# Designing a minibinder against a phage head-tail joining protein

The target is a head-tail joining protein from an unclassified Caudoviricetes virus.

Target sequence: MAQEEFYLPGNLTGIATSGQFNGPEEDSEASVIYEHERCVAAWLEYTLENEGVSTTRRIQILPQPRNALSHSILPAGAKYRLIANVGNRGFFRGRIIY

Starting binder: DSFDRELMAILPGADPDDPASVAAARAAFRELMRGRPGLPVEIRVTFPSGRRLELTYRNDDDTEEQGFRFLD

Predicted starting complex, target first:
Amino acid sequence: MAQEEFYLPGNLTGIATSGQFNGPEEDSEASVIYEHERCVAAWLEYTLENEGVSTTRRIQILPQPRNALSHSILPAGAKYRLIANVGNRGFFRGRIIY
Amino acid sequence: DSFDRELMAILPGADPDDPASVAAARAAFRELMRGRPGLPVEIRVTFPSGRRLELTYRNDDDTEEQGFRFLD
């Protein structure tokens, strides 16, 4: 079982993104544990490439109850990042467990 | 196979200059989504040619909506 810790502080533009990470080593269910203030929405975004075709998908984490992460299998081999709409002096932080 | 792997098997066959190939890929995507209920999607695809395709699917309360649209 692996995890990815993240912290996205709010800024004046309202959109924060994490650095890119590799996600799970095998296709895996995942869960997220998080805290937030002034976070309107958040997503896990990933890009998967195969034989020159590239797909980019966003899985919504916030707002609840629209959180789709627990119903998703995260693919191995994709490049992952978190995106959040976080107001100034707010944050979105936690970890993804997979 | 995961959703992403099955989708990747469908996408290479979608040639925007071949309407029959697009229709076939669109139908295959619909069948893939019907096999995985409760998962609304919005996916952006880029092909080696640089062509882009937007895929959407939603099935709420007996209302099925599908998008399969080349951008550009």

Nothing here was measured in a lab: every structure and outcome is a computed prediction.

## 1. Ser2Arg + Val41Ala

The binder's Ser2 hydrogen-bonds to target Asp27, while its Val41 grazes target Arg57. What happens when the first grows and the second shrinks?

The calculation disfavors this mutant. Neither new residue holds a steady contact, and binder Arg58 ends up near target Arg66, a like charge. Arginine could pair with Asp27 in principle, but its reach may be unsuitable here.

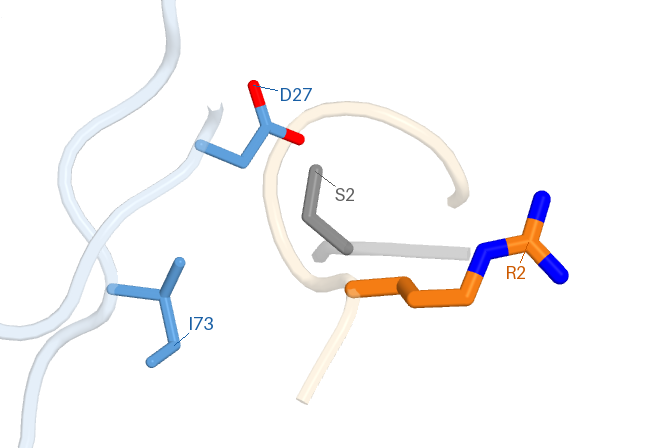
Ser2Arg near target Asp27 and Ile73, with the old side chain gray, the new one orange and target residues blue. Dashes in these pictures mark polar contacts in a single prediction; some don't hold up in repeat predictions, and the text doesn't count them.

## 2. Arg5Ile + Ile43Asp

Binder Arg5 forms a salt bridge with target Asp27 and hydrogen-bonds to the target backbone at Ala76. Binder Ile43 rests against the target's Thr55 and Arg57. Can a charge move from one site to the other?

The result is a large predicted loss, with no reliable placement of the binder. Isoleucine cannot make a salt bridge, and aspartate probably suits a packing site poorly, even beside an arginine.

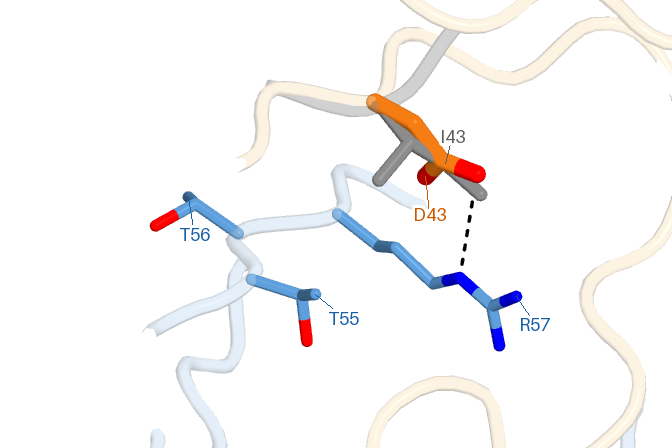
Ile43Asp with target Thr55, Thr56 and Arg57.

## 3. Met8Leu + Phe47Arg

Binder Met8 nestles among target Leu48, Glu49, Asn50, Val53 and Thr55, while binder Phe47 brushes target Gly52 and Val53. How do leucine and arginine fare?

Predicted affinity falls sharply, and the binding arrangement becomes uncertain. Branched leucine may fit less well than flexible methionine, or losing the aromatic ring may unsettle the binder itself.

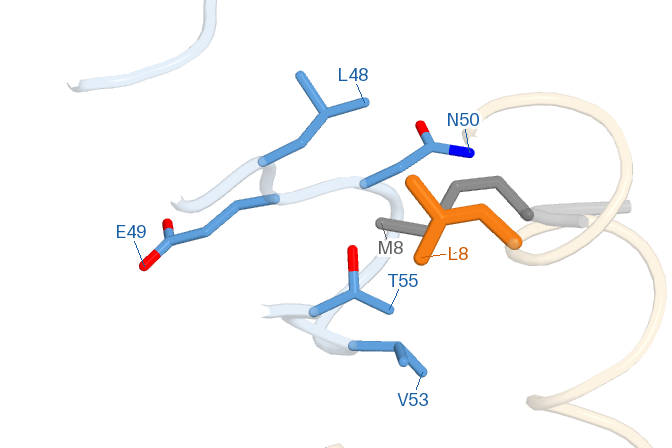
Met8Leu with target Leu48, Glu49, Asn50, Val53 and Thr55.

## 4. Arg5Ser + Leu39Trp

Binder Arg5 pairs with target Asp27, and binder Leu39 only skims target His71. What comes of trading a long side chain at one site for a big ring at the other?

This mutant is expected to be a much weaker binder. Trp39 does settle against target Ile59, Gln60, Pro65 and Ala68, but Ser5 has no lasting contact, and binder Leu11 leaves target Val53. The new packing apparently cannot offset the loosening of the first helix.

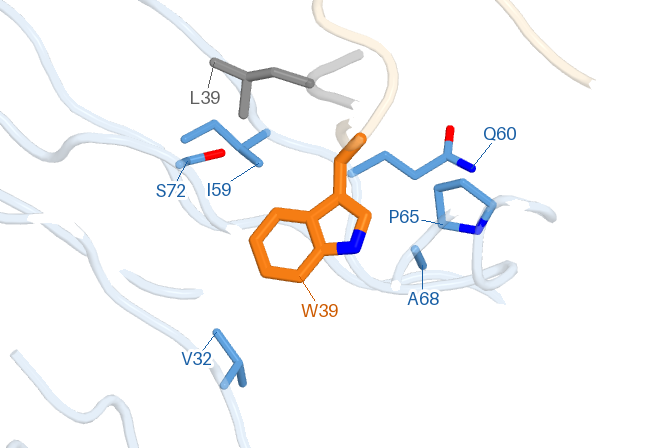
Leu39Trp, with the old binder laid onto the new pose, near target Val32, Ile59, Gln60, Pro65, Ala68 and Ser72.

## 5. Asp4Trp + Ile43Glu

Binder Asp4 hydrogen-bonds to target Tyr46 and lies against target Pro75. Binder Ile43 covers target Thr55 and Arg57. Do these sites prefer tryptophan and glutamate?

The calculation strongly disfavors the pair and finds no convincing complex. Tryptophan probably crowds the aspartate's site and removes its hydrogen bond, while position 43 again trades hydrophobic packing for an acid.

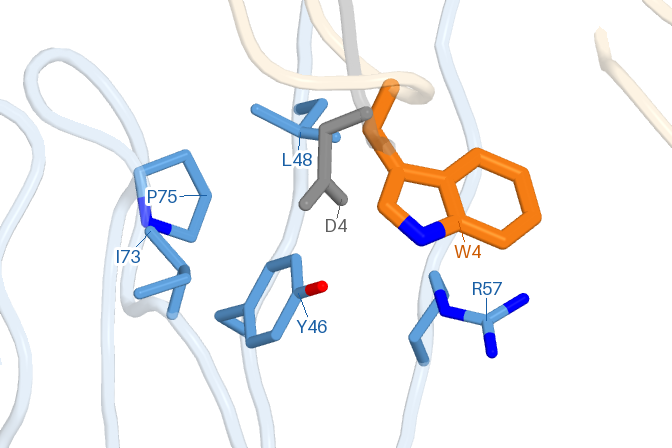
Asp4Trp with target Tyr46, Leu48, Arg57, Ile73 and Pro75.

## 6. Phe3Leu + Val45Tyr

Binder Phe3 lightly touches target Arg57, and binder Val45 sits on target Thr55. Does it matter where the aromatic ring goes?

Predicted affinity drops steeply. Tyr45 reaches target Val53 as well as Thr55, and Leu3 still grazes Arg57. However, binder Ser2 loses its bond to target Asp27, and binder Met8 leaves target Glu49, so the changes may shift the first helix.

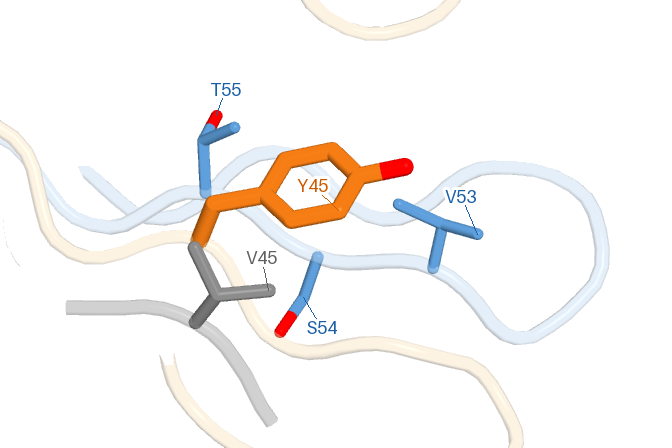
Val45Tyr with target Val53, Ser54 and Thr55.

## 7. Arg5Asp + Val45Thr

Binder Arg5 pairs with target Asp27, and binder Val45 presses on target Thr55. What follows from a charge reversal plus an added hydroxyl?

A large predicted loss follows, without a trustworthy pose. Asp5 would likely repel Asp27. Threonine keeps valine's shape but makes a packing position more polar, which could add to the cost.

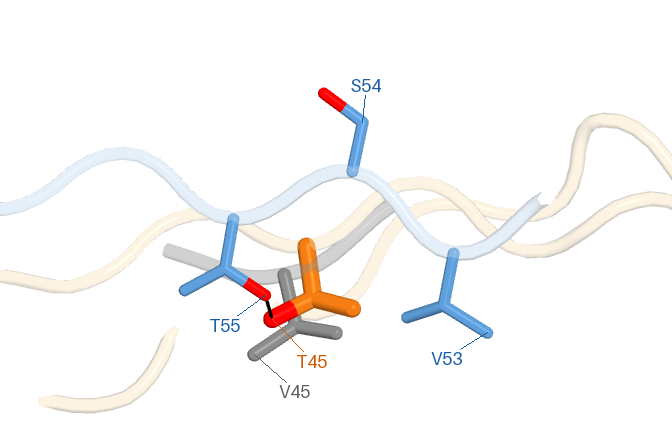
Val45Thr with target Val53, Ser54 and Thr55.

## 8. Leu7Arg + Arg44Lys

Binder Leu7 just reaches target Thr55, while binder Arg44 bonds to target Thr56 backbone to backbone. How much do these two side chains matter?

The mutant is heavily disfavored by the calculation, which cannot place it with confidence. Lysine should preserve both charge and backbone bonding, so suspicion falls on Arg7, which may bring a charge into a sheltered spot.

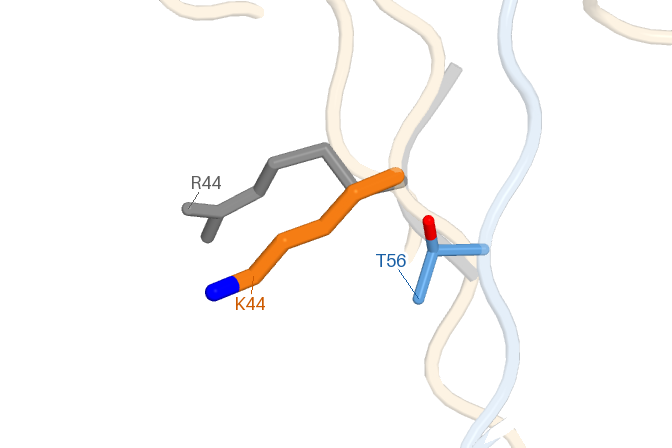
Arg44Lys with target Thr56.

## 9. Arg5Tyr + Phe47Asn

Binder Arg5 holds target Asp27, and binder Phe47 lies at the edge of target Gly52 and Val53. Can tyrosine and asparagine fill these roles?

Binding is expected to be far weaker, and no dependable arrangement emerges. Tyrosine lacks the charge for a salt bridge, and asparagine removes hydrophobic bulk. Every Arg5 replacement so far has fared badly, though always alongside another change.

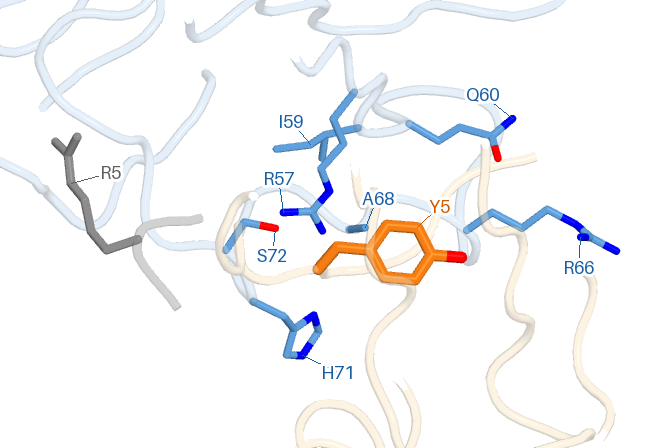
Arg5Tyr, with the mutant laid onto the earlier design's pose, near target Arg57, Ile59, Gln60, Arg66, Ala68, His71 and Ser72.

## 10. Leu39Ser + Pro48Glu

In the binder's loops, Leu39 grazes target His71 and Pro48 rests on target Gly52 and Val53. What if both turn polar?

Predicted affinity falls. Glu48 gains a backbone hydrogen bond to Gly52 but no longer packs on Val53, and Ser39 only brushes target Arg66 and Ala68. Proline's rigidity and nonpolar ring may be worth more than the extra bond.

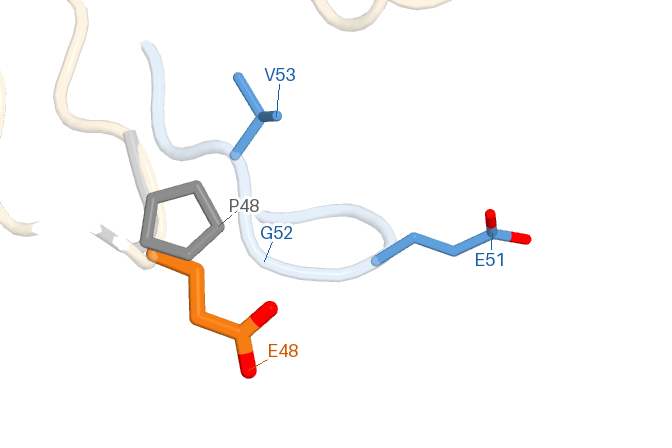
Pro48Glu with target Glu51, Gly52 and Val53.

## 11. Phe3Arg + Leu39Val

Binder Phe3 and Leu39 make only glancing contact with target Arg57 and His71, respectively. Are such positions free to vary?

The calculation gives a large loss. Neither new residue keeps a steady contact, binder Met8 slips off target Val53, and binder Asp4 leaves target Pro75. Both Phe3 replacements coincide with rearranged helix contacts, hinting that its ring helps position the helix.

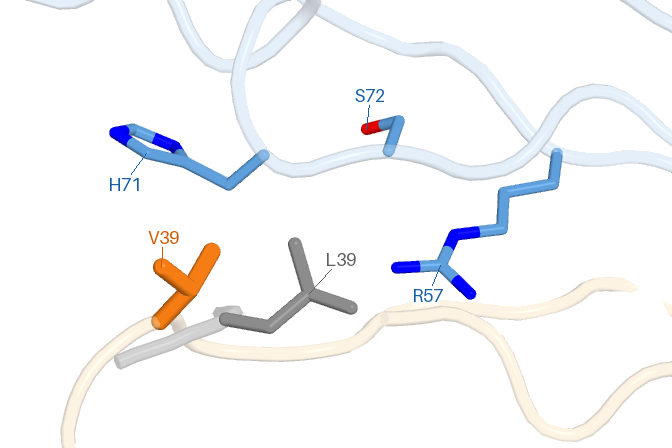
Leu39Val with target Arg57, His71 and Ser72.

## 12. Asp1Ser + Gly35Ser

Neither binder Asp1, at the N-terminus, nor Gly35, in the second helix, has a steady target contact. Can two serines make a difference?

This is a predicted gain, and the mutant becomes the best design so far. Ser1 packs on target Ile73 and makes a backbone hydrogen bond to target Asp27, although binder Ser2 and Arg5 lose their hydrogen bonds to target Asp27 and Ala76, respectively. Removing an acid near Asp27 plausibly relieves repulsion. Ser35 stays off the target but might steady its helix, so the credit cannot be divided.

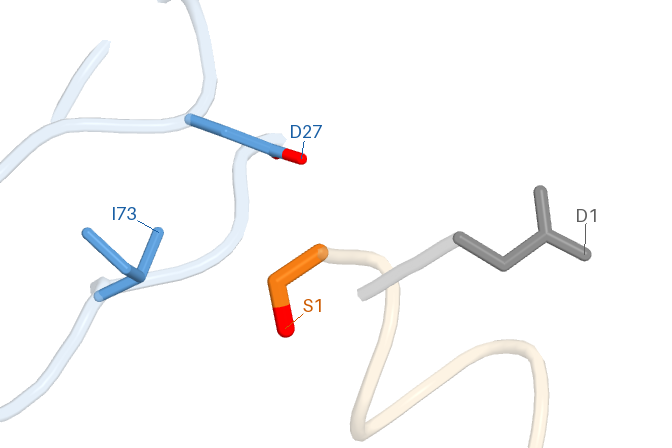
Asp1Ser, with the old binder laid onto the new pose, near target Asp27 and Ile73.

## 13. Arg44Thr + Thr46Arg

In the design carrying both serines, Arg44 and Thr46 pair through their backbones with target Thr56 and Ser54. What happens when they swap side chains?

Predicted affinity rises, making this the best design so far. Both backbone pairings persist, and binder Pro40 gains a backbone hydrogen bond to target Arg57. Threonine favors strands, and the swap may move positive charge away from target Arg58, though the contacts do not establish either explanation.

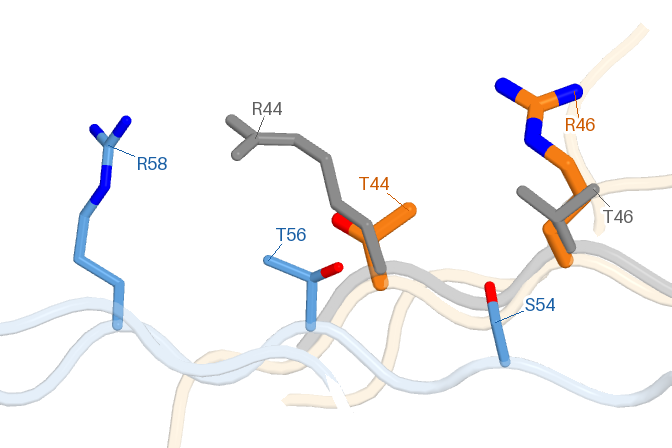
Arg44Thr + Thr46Arg with target Ser54, Thr56 and Arg58.

## 14. Ser2Asp + Met8Arg

With the swap carried forward, binder Ser2 only grazes target Asp27, while binder Met8 still fills the patch around target Leu48 and Val53. How are two new charges received?

The mutant is expected to be a weaker binder. Arg8 packs only on target Asn50, Asp2 holds no contact, and binder Arg5 loses its salt bridge. Arginine probably cannot match methionine's nonpolar fit, and Asp2 may be repelled by Asp27.

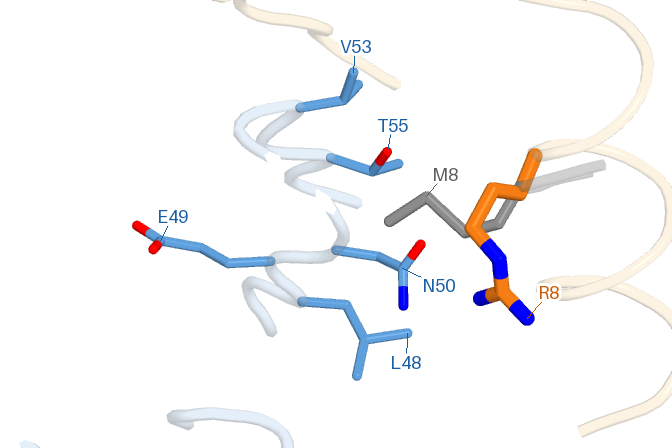
Met8Arg with target Leu48, Glu49, Asn50, Val53 and Thr55.

## 15. Ser2Gly + Leu7His

Binder Ser2 and Leu7 lie just within reach of target Asp27 and Thr55, respectively. What do glycine and histidine do here?

They bring a large predicted loss and leave the pose unresolved. Such light contacts do not explain this. Glycine may fray the helix, and histidine, like arginine earlier, may disturb hydrophobic packing at position 7.

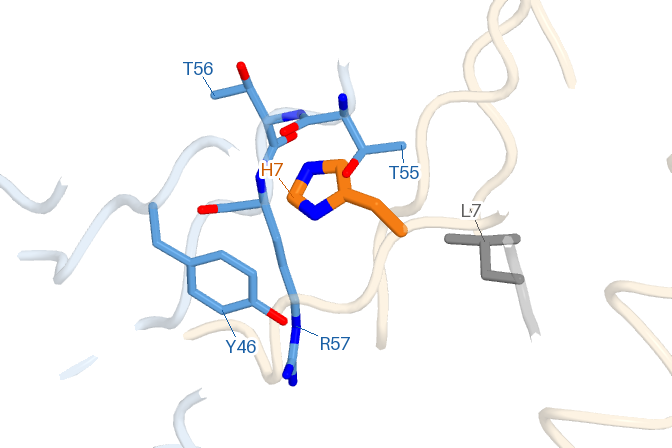
Leu7His, with the mutant laid onto the earlier design's pose, near target Tyr46, Thr55, Thr56 and Arg57.

## 16. Val45Pro + Arg46Lys

Binder Val45 sits on target Thr55, and binder Arg46 shares backbone bonding with target Ser54. How does the strand respond to proline and lysine?

The calculation strongly disfavors this mutant. Both local contacts survive, but binder Leu39 and Pro40 lose their hold on target His71, Arg57 and Ala68. Proline lacks a backbone NH and may distort the strand, displacing the loop before it.

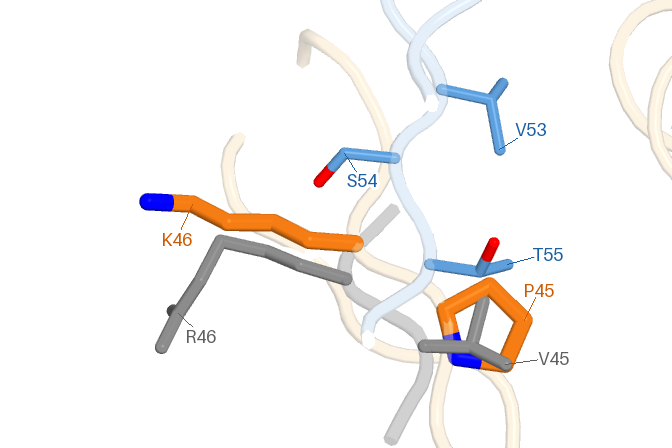
Val45Pro + Arg46Lys with target Val53, Ser54 and Thr55.

## What this target wants

The best design overall is mutant 13, carrying Asp1Ser + Gly35Ser + Arg44Thr + Thr46Arg. It has a confidently modelled interface and is expected to bind much more strongly than the start.

Final binder: SSFDRELMAILPGADPDDPASVAAARAAFRELMRSRPGLPVEITVRFPSGRRLELTYRNDDDTEEQGFRFLD

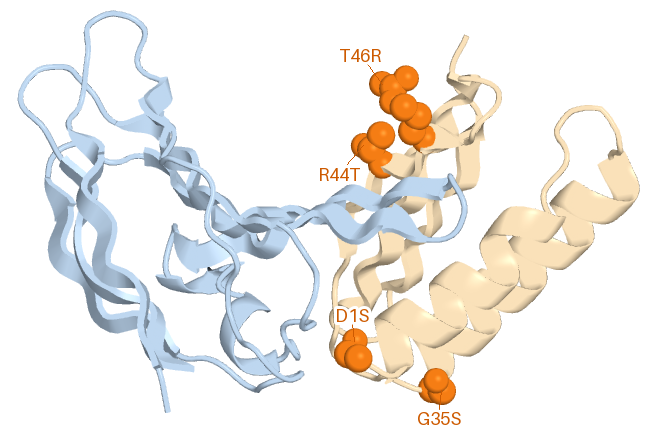
The final complex, with the target pale blue, the binder pale orange and the side chains that differ from the start as orange spheres.

Because changes came in pairs, each preference is an inference. The predictions favor a binder strand whose residues 42, 44 and 46 pair through the backbone with target Arg58, Thr56 and Ser54, with threonine at 44 and arginine at 46. Between them, the binder's hydrophobic, beta-branched Ile43 and Val45 cover target Thr55. At the strand's ends, binder Pro48 packs on target Gly52 and Val53, and binder Leu39 and Pro40 meet target His71 and Ala68.

Around the binder's first helix, the predictions favor a small neutral residue at 1 and a positive Arg5 facing target Asp27, with Asp4 bonded to target Tyr46. Flexible, nonpolar Met8 and its neighbor Leu11 cover the target's Val53 patch.

They favor keeping the binder's Phe3, Leu7 and Phe47 despite their slight target contact. They argue against acids near target Asp27 or at binder position 43, a charge at binder position 8, and bulky, polar or strand-distorting residues at binder position 45.